Student: The target is a FixG C-terminal immunoglobulin-like domain-containing protein from an unclassified Hoeflea, possibly just one domain of it: MNYLTIDNTGANTAEIEIQTGDSTVQHYINPEKSYETGQGYLFTLRSAEGGDLTVDISNTSEQLIHHVYIASASVTRRQRALMPGQRRTVRINGDDRFVLLPVGSREE

The starting binder is a nanobody, numbered sequentially along its chain: EVQLVESGGGLVQPGGSLRLSCTTSTSLSRLFYVGWYRQAPGKQRELVASIFRGGVTDYADSMKGRFTISRDNARNTVFLEMNNLTTEDTAVYYCNAHDLYSDDEDDGYWGQGTQVTVSS

This is the structural model for those sequences.
């Protein structure tokens, strides 16, 4: 049910894109709003209009590990994974994408 | 340590096609991410296309419709198919990969690059 909870604590609207199998779902998260996601294969968070983002991201799953990357125009950089139950404040500039890839223990 | 070897570059006429290969020293199932970047003389390195574990792909906007990233797990190889090439595609193309099991923050592993030259 619950993969991630995203709280937009910054001044700019975030867009989360979720790969859900054959399709992709997009959702906007306005300042001071939150969004809870269900199942997805890949989660991409970006600035909807180019301003910097500050968000709190919680891995609300019981078992999934979210492997985390920041993808810029010139490099994709690994970040520390977000373990079940962990919460992290993330700042990304308006040109970057914050990418989360959930991996279940049974898929390893 | 993962080693990446790019191949398939060369000289091609405008409008032509090339397929680049990135062969990895480990099984692709151990990689979360493989991406192609390019750097032209005097320009910053830029993302071309990437493929994540599970098959999800991402493309730079300027590459959409012309380039295709794919993989062959049996051969430990990720491909970049490039079509309708122009002189603006002339660059060194680099393969980049991230290991599934590393805990470290890093920029991943990089190959040595392969030169693509588009010229009449």
């Amino acid at each position: 049910m619950n993969y991630l909870t995203i709280d937009n604590t910054g001044a700019n609207t975030a867009e989360i894109e979720i790969q859900t199998g054959d399709s992709t779902v997009q959702h906007y998260i306005n300042p001071e709003k939150s969004y809870e996601t269900g199942q997805g294969y890949l989660f991409t968070l970006r600035s909807a209009e180019g301003g910097d983002l500050t968000v709190d991201i919680s891995n609300t799953s019981e078992q999934l590990i979210h492997h985390v990357y920041i993808a810029s125009a010139s490099v994709t950089r690994r970040q520390r994974a977000l373990m079940p139950g962990q919460r992290r404040t993330v700042r990304i500039n308006g040109d970057d994408r914050f990418v989360l890839l959930p991996v279940g223990s049974r898929e390893e | 340590e993962v080693q990446l070897v790019e191949s398939g570059g060369g000289l091609v006429q405008p409008g032509g096609s090339l397929r680049l290969s990135c062969t990895t020293s480990t099984s692709l199932s151990r990689l979360f991410y493989v991406g192609w970047y390019r750097q032209a003389p005097g320009k910053q390195r830029e993302l071309v296309a990437s493929i994540f574990r599970g098959g999800v792909t991402d493309y730079a906007d300027s590459m959409k419709g012309r380039f295709t990233i794919s993989r062959d797990n049996a051969r430990n190889t990720v491909f970049l198919e490039m079509n309708n090439l122009t002189t603006e595609d002339t660059a060194v193309y680099y393969c980049n990969a991230h290991d599934l099991y590393s805990d470290d923050e890093d920029d991943g592993y990089w190959g040595q690059g392969t030169q693509v030259t588009v010229s009449s």

Where do they meet?

Tutor: Along the target's strands and loops, including the stretch from A73 to R80 and a face bearing L42, H67, Y69, V99 and L101. All three binder CDRs take part, as do its framework residues Y37, R45 and L47. Every structure and binding outcome here is computed, not measured.

Student: What does the first step, H98E, do? In CDR3, H98 lies against the target's Y69, R77 and R78 and hydrogen-bonds to the T76 backbone.

Tutor: Predicted binding is reduced, and the binder can no longer be placed with confidence. Glutamate might seem to suit the arginines, but it probably cannot replace the ring's fit. H98 stays.

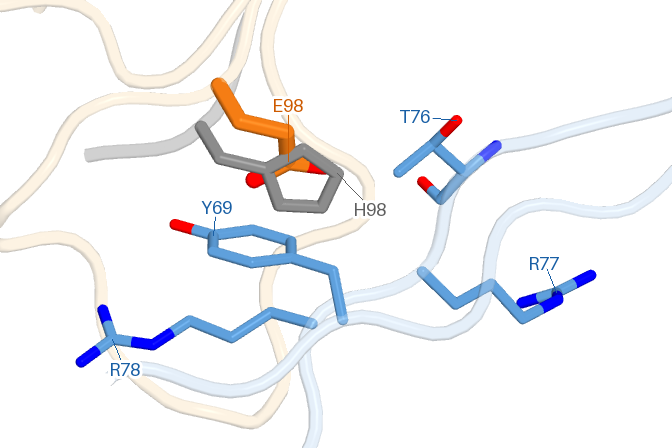
H98E beside target Y69, T76, R77 and R78, with the old side chain gray, the new one orange and target residues blue. In every panel, a dashed line is a polar contact in that particular model; the text goes by what most predictions agree on, which may be fewer bonds.

Student: And D99N, where the binder's backbone hydrogen-bonds to target R78?

Tutor: Predicted binding is unchanged. Asparagine keeps that bond, which needs no side-chain charge. The starting design remains the running best.

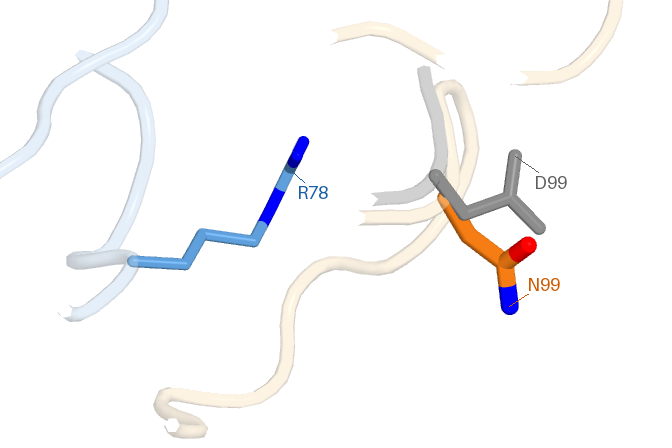
D99N beside target R78.

Student: What about D103A, at a CDR3 residue that only grazes target R80?

Tutor: Predicted affinity holds level. Alanine makes no lasting contact, and binder S102 loses its backbone bond to R78 at no apparent cost. D103 is retained.

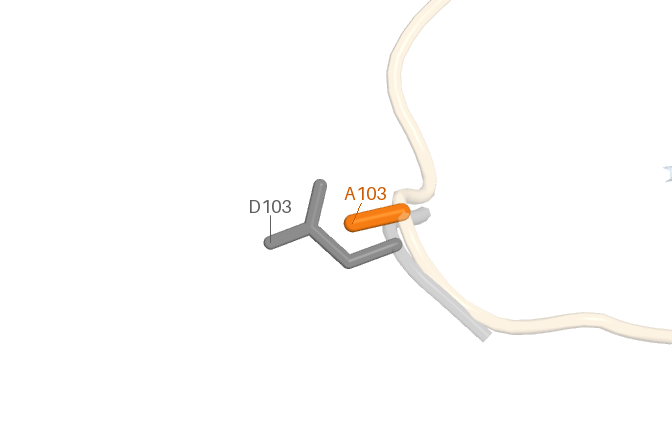
D103A, with no target residue near enough to draw.

Student: In CDR1, F32 rests against the target's H67, Y69, L101 and V103. What comes of F32Y?

Tutor: The modelled interface improves greatly. Tyrosine still touches H67, L101 and V103 and adds a hydrogen bond to H67, while binder F52 picks up Y69. Giving H67 a polar partner is the likely benefit. This becomes the running best.

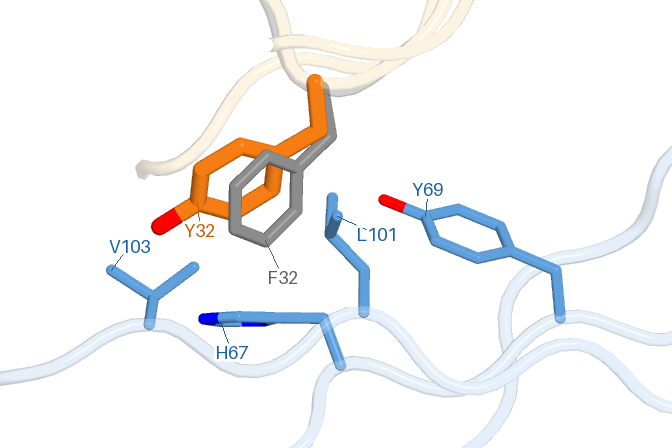
F32Y among target H67, Y69, L101 and V103.

Student: How about H98Y? The histidine now contacts target Y69, R78 and the T76 backbone.

Tutor: Predicted affinity falls sharply, leaving no reliable binding position. Since neither glutamate nor a larger ring serves, the site seems to need histidine's particular size and hydrogen bonding. The substitution is dropped.

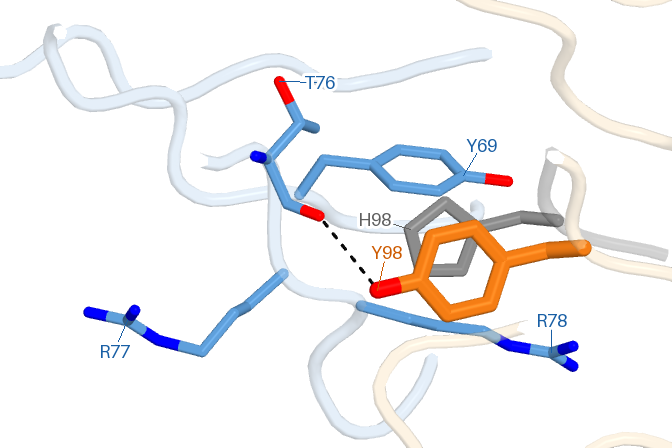
H98Y beside target Y69, T76, R77 and R78.

Student: And Y32D, replacing the ring that bonds to target H67 and touches L101 and V103?

Tutor: This is expected to be a stronger binder. Aspartate hydrogen-bonds to H67 and Y69 and forms a salt bridge with R78. Binder F52 and R53 now reach L101, and R53 bonds to the P102 backbone. Polar pairing apparently matters more at position 32 than aromatic bulk, and D32 is carried forward.

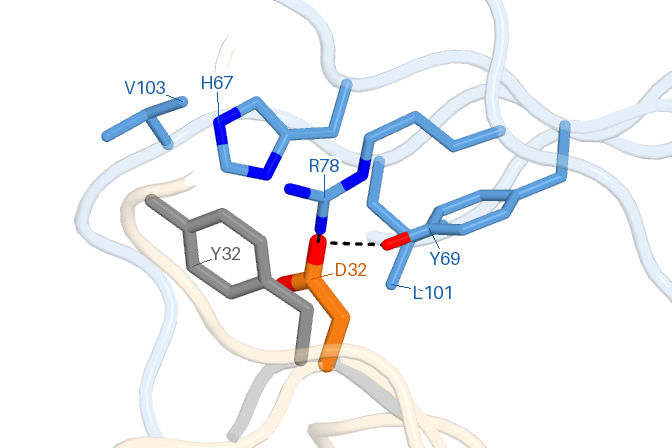
Y32D among target H67, Y69, R78, L101 and V103.

Student: Binder S102 uses its backbone to bond with target R78. What does S102R do?

Tutor: Predicted binding stays about the same. The backbone bond survives, and contacts shift elsewhere, including loss of the bond between binder R53 and target P102. The running best stands.

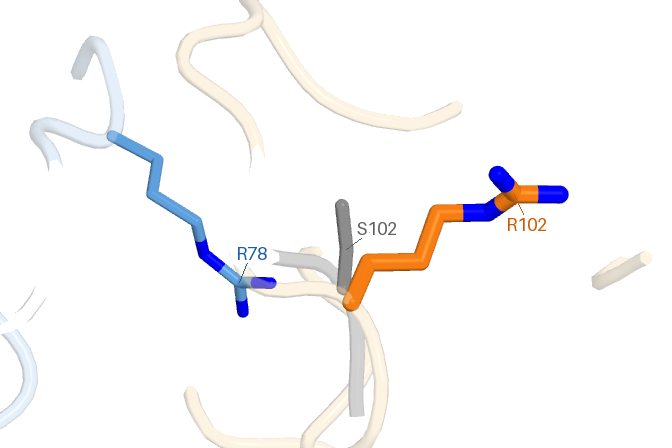
S102R beside target R78.

Student: And S102T, at that same backbone contact?

Tutor: The modelled interface is no better or worse. Threonine also keeps the bond to R78, which suggests the side chain matters little. Serine stays.

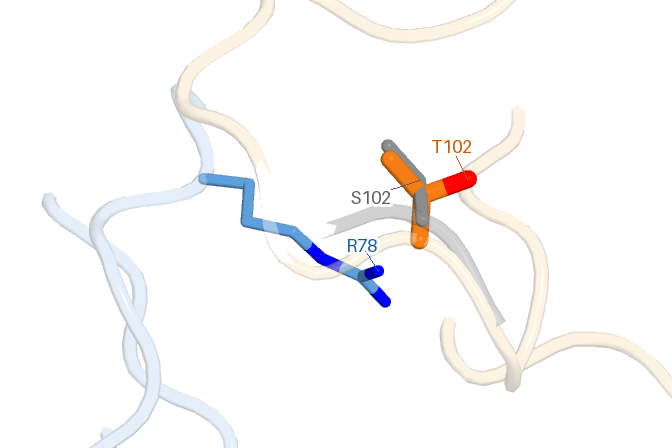
S102T beside target R78.

Student: What about R53T in CDR2? The arginine touches target L101 and bonds to the P102 backbone.

Tutor: Predicted binding is greatly reduced. Threonine keeps L101 but loses P102, and binder D32 sits less snugly against H67 and Y69. The P102 bond also disappears harmlessly with S102R, so it alone cannot explain the drop. The long side chain may help seat the neighbouring loops. R53 remains.

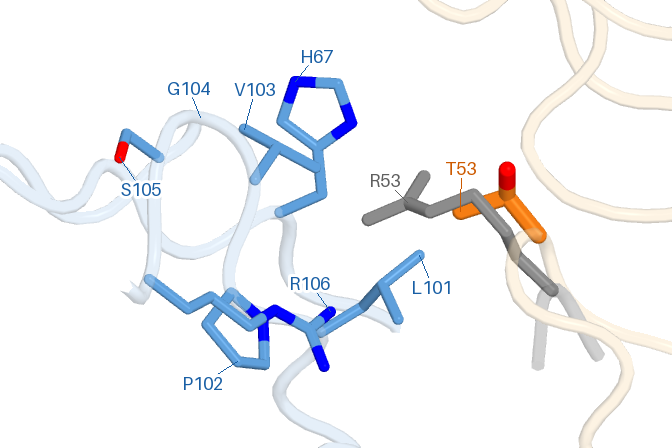
R53T with nearby target residues, including H67, L101, P102 and V103.

Student: Next door, G54 just brushes target Y41. How does G54P fare?

Tutor: Predicted affinity rises. Proline nestles against Y41, L42 and L101, while binder F52 and R53 give up L101 and D32 gains it. The ring probably covers hydrophobic surface that glycine cannot, and may stiffen CDR2. P54 joins the running best.

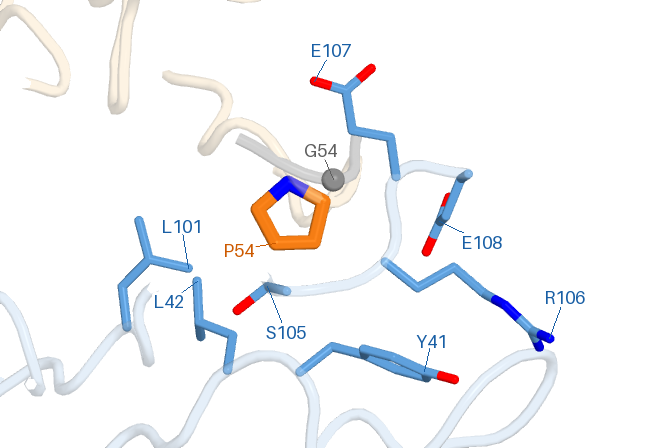
G54P with nearby target residues, including Y41, L42 and L101.

Student: And F52W, where the phenylalanine meets the target's L42, Y69 and V99?

Tutor: The modelled interface improves. Tryptophan keeps those partners and extends to T76, which binder H98 now also lies against, although P54 loses L42. The larger ring likely fills this mostly hydrophobic patch better. W52 is kept.

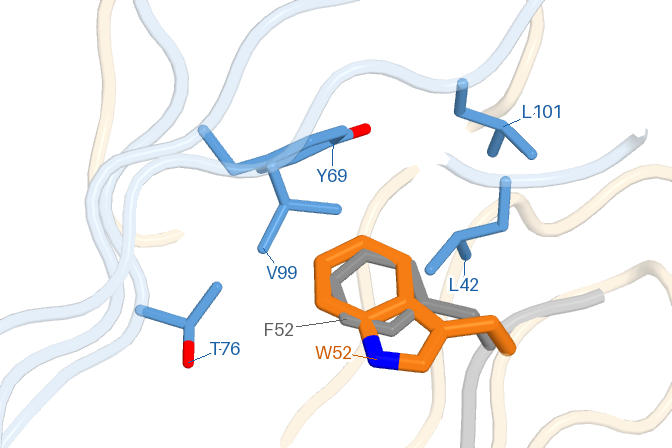
F52W among target L42, Y69, T76, V99 and L101.

Student: Binder D103 now lightly touches target R78. What happens with D103E?

Tutor: Predicted binding is unchanged. Glutamate, like alanine, finds no stable partner, so this position seems peripheral. The substitution is not adopted.

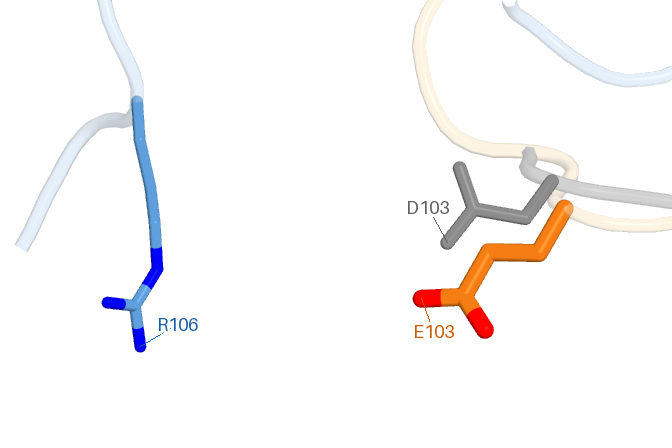
D103E near target R106.

Student: What of S102N, again at the backbone bond to target R78?

Tutor: Predicted affinity hardly moves. The bond persists, as it does with arginine and threonine, and the running best keeps serine.

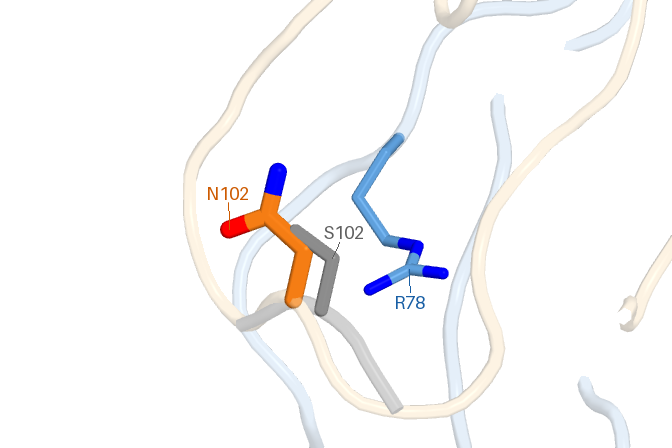
S102N beside target R78.

Student: Binder D107 touches target V75 and forms a salt bridge with R77. And D107H?

Tutor: Predicted binding is about the same. Histidine lies against both and hydrogen-bonds to R77, while nearby CDR3 contacts rearrange. These may offset the lost salt bridge. D107 stays.

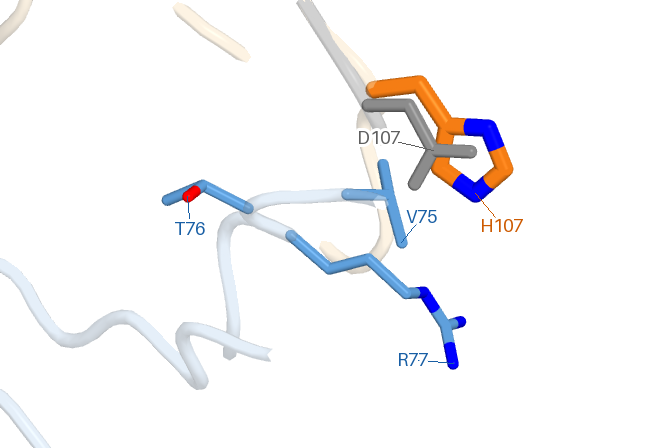
D107H beside target V75, T76 and R77.

Student: How about D104Y, at a residue only skimming target R78?

Tutor: The modelled interface holds steady. Tyrosine scarcely reaches R78 either, and a new contact between binder L100 and target V103 brings no evident gain. D104 remains.

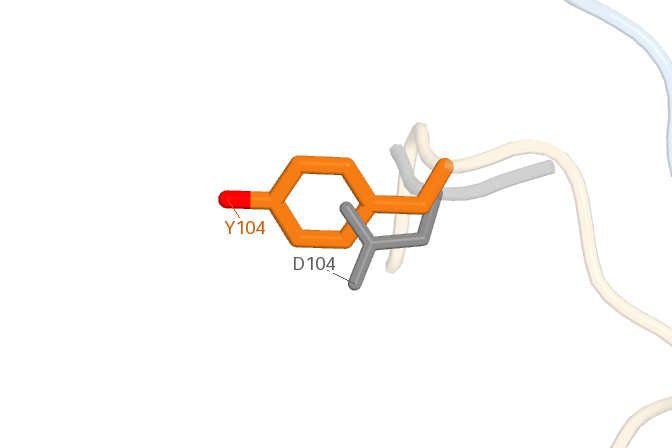
D104Y, with no target residue near enough to draw.

Student: And V56I, where the CDR2 valine contacts the target's Q19 and L42?

Tutor: Predicted affinity is unchanged. Isoleucine keeps both and adds Y41, but the extra carbon apparently contributes little. Valine is retained.

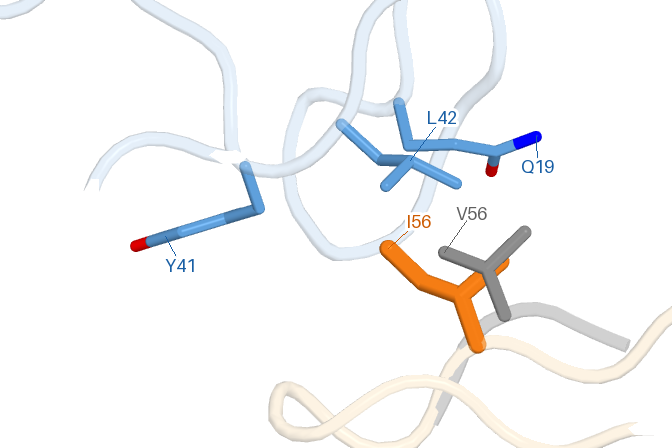
V56I beside target Q19, Y41 and L42.

Student: Which design comes out best overall?

Tutor: The one carrying F32D/F52W/G54P. It has a confidently modelled interface and is expected to be a far stronger binder than the start: EVQLVESGGGLVQPGGSLRLSCTTSTSLSRLDYVGWYRQAPGKQRELVASIWRPGVTDYADSMKGRFTISRDNARNTVFLEMNNLTTEDTAVYYCNAHDLYSDDEDDGYWGQGTQVTVSS

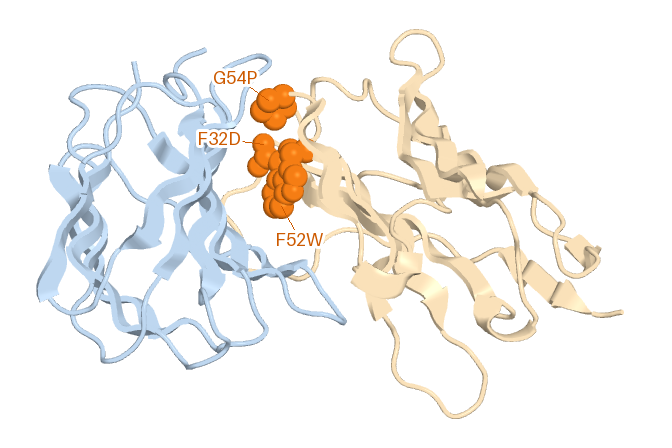
The final complex, with the target pale blue, the binder pale orange and side chains that differ from the start as orange spheres.

Student: So what does this target want from a binder?

Tutor: The predictions favor a hydrogen-bonding side chain at binder position 32, with aspartate the best of those tried, facing target H67, Y69 and R78. In CDR2 they favor hydrophobic rings: W52 over the target's L42, Y69 and V99, and P54 against its Y41 and L101.

Binder Y33, Y37, R45 and L47 hold the target's A73 to T76 stretch, and binder D58 pairs with target R97, though none of these is varied. Binder positions 56, 99, 102, 103, 104 and 107 tolerate the substitutions tried without predicted gain.

The predictions also favor keeping binder H98 and R53. They weigh against glutamate or tyrosine at 98, and against shortening 53 to threonine.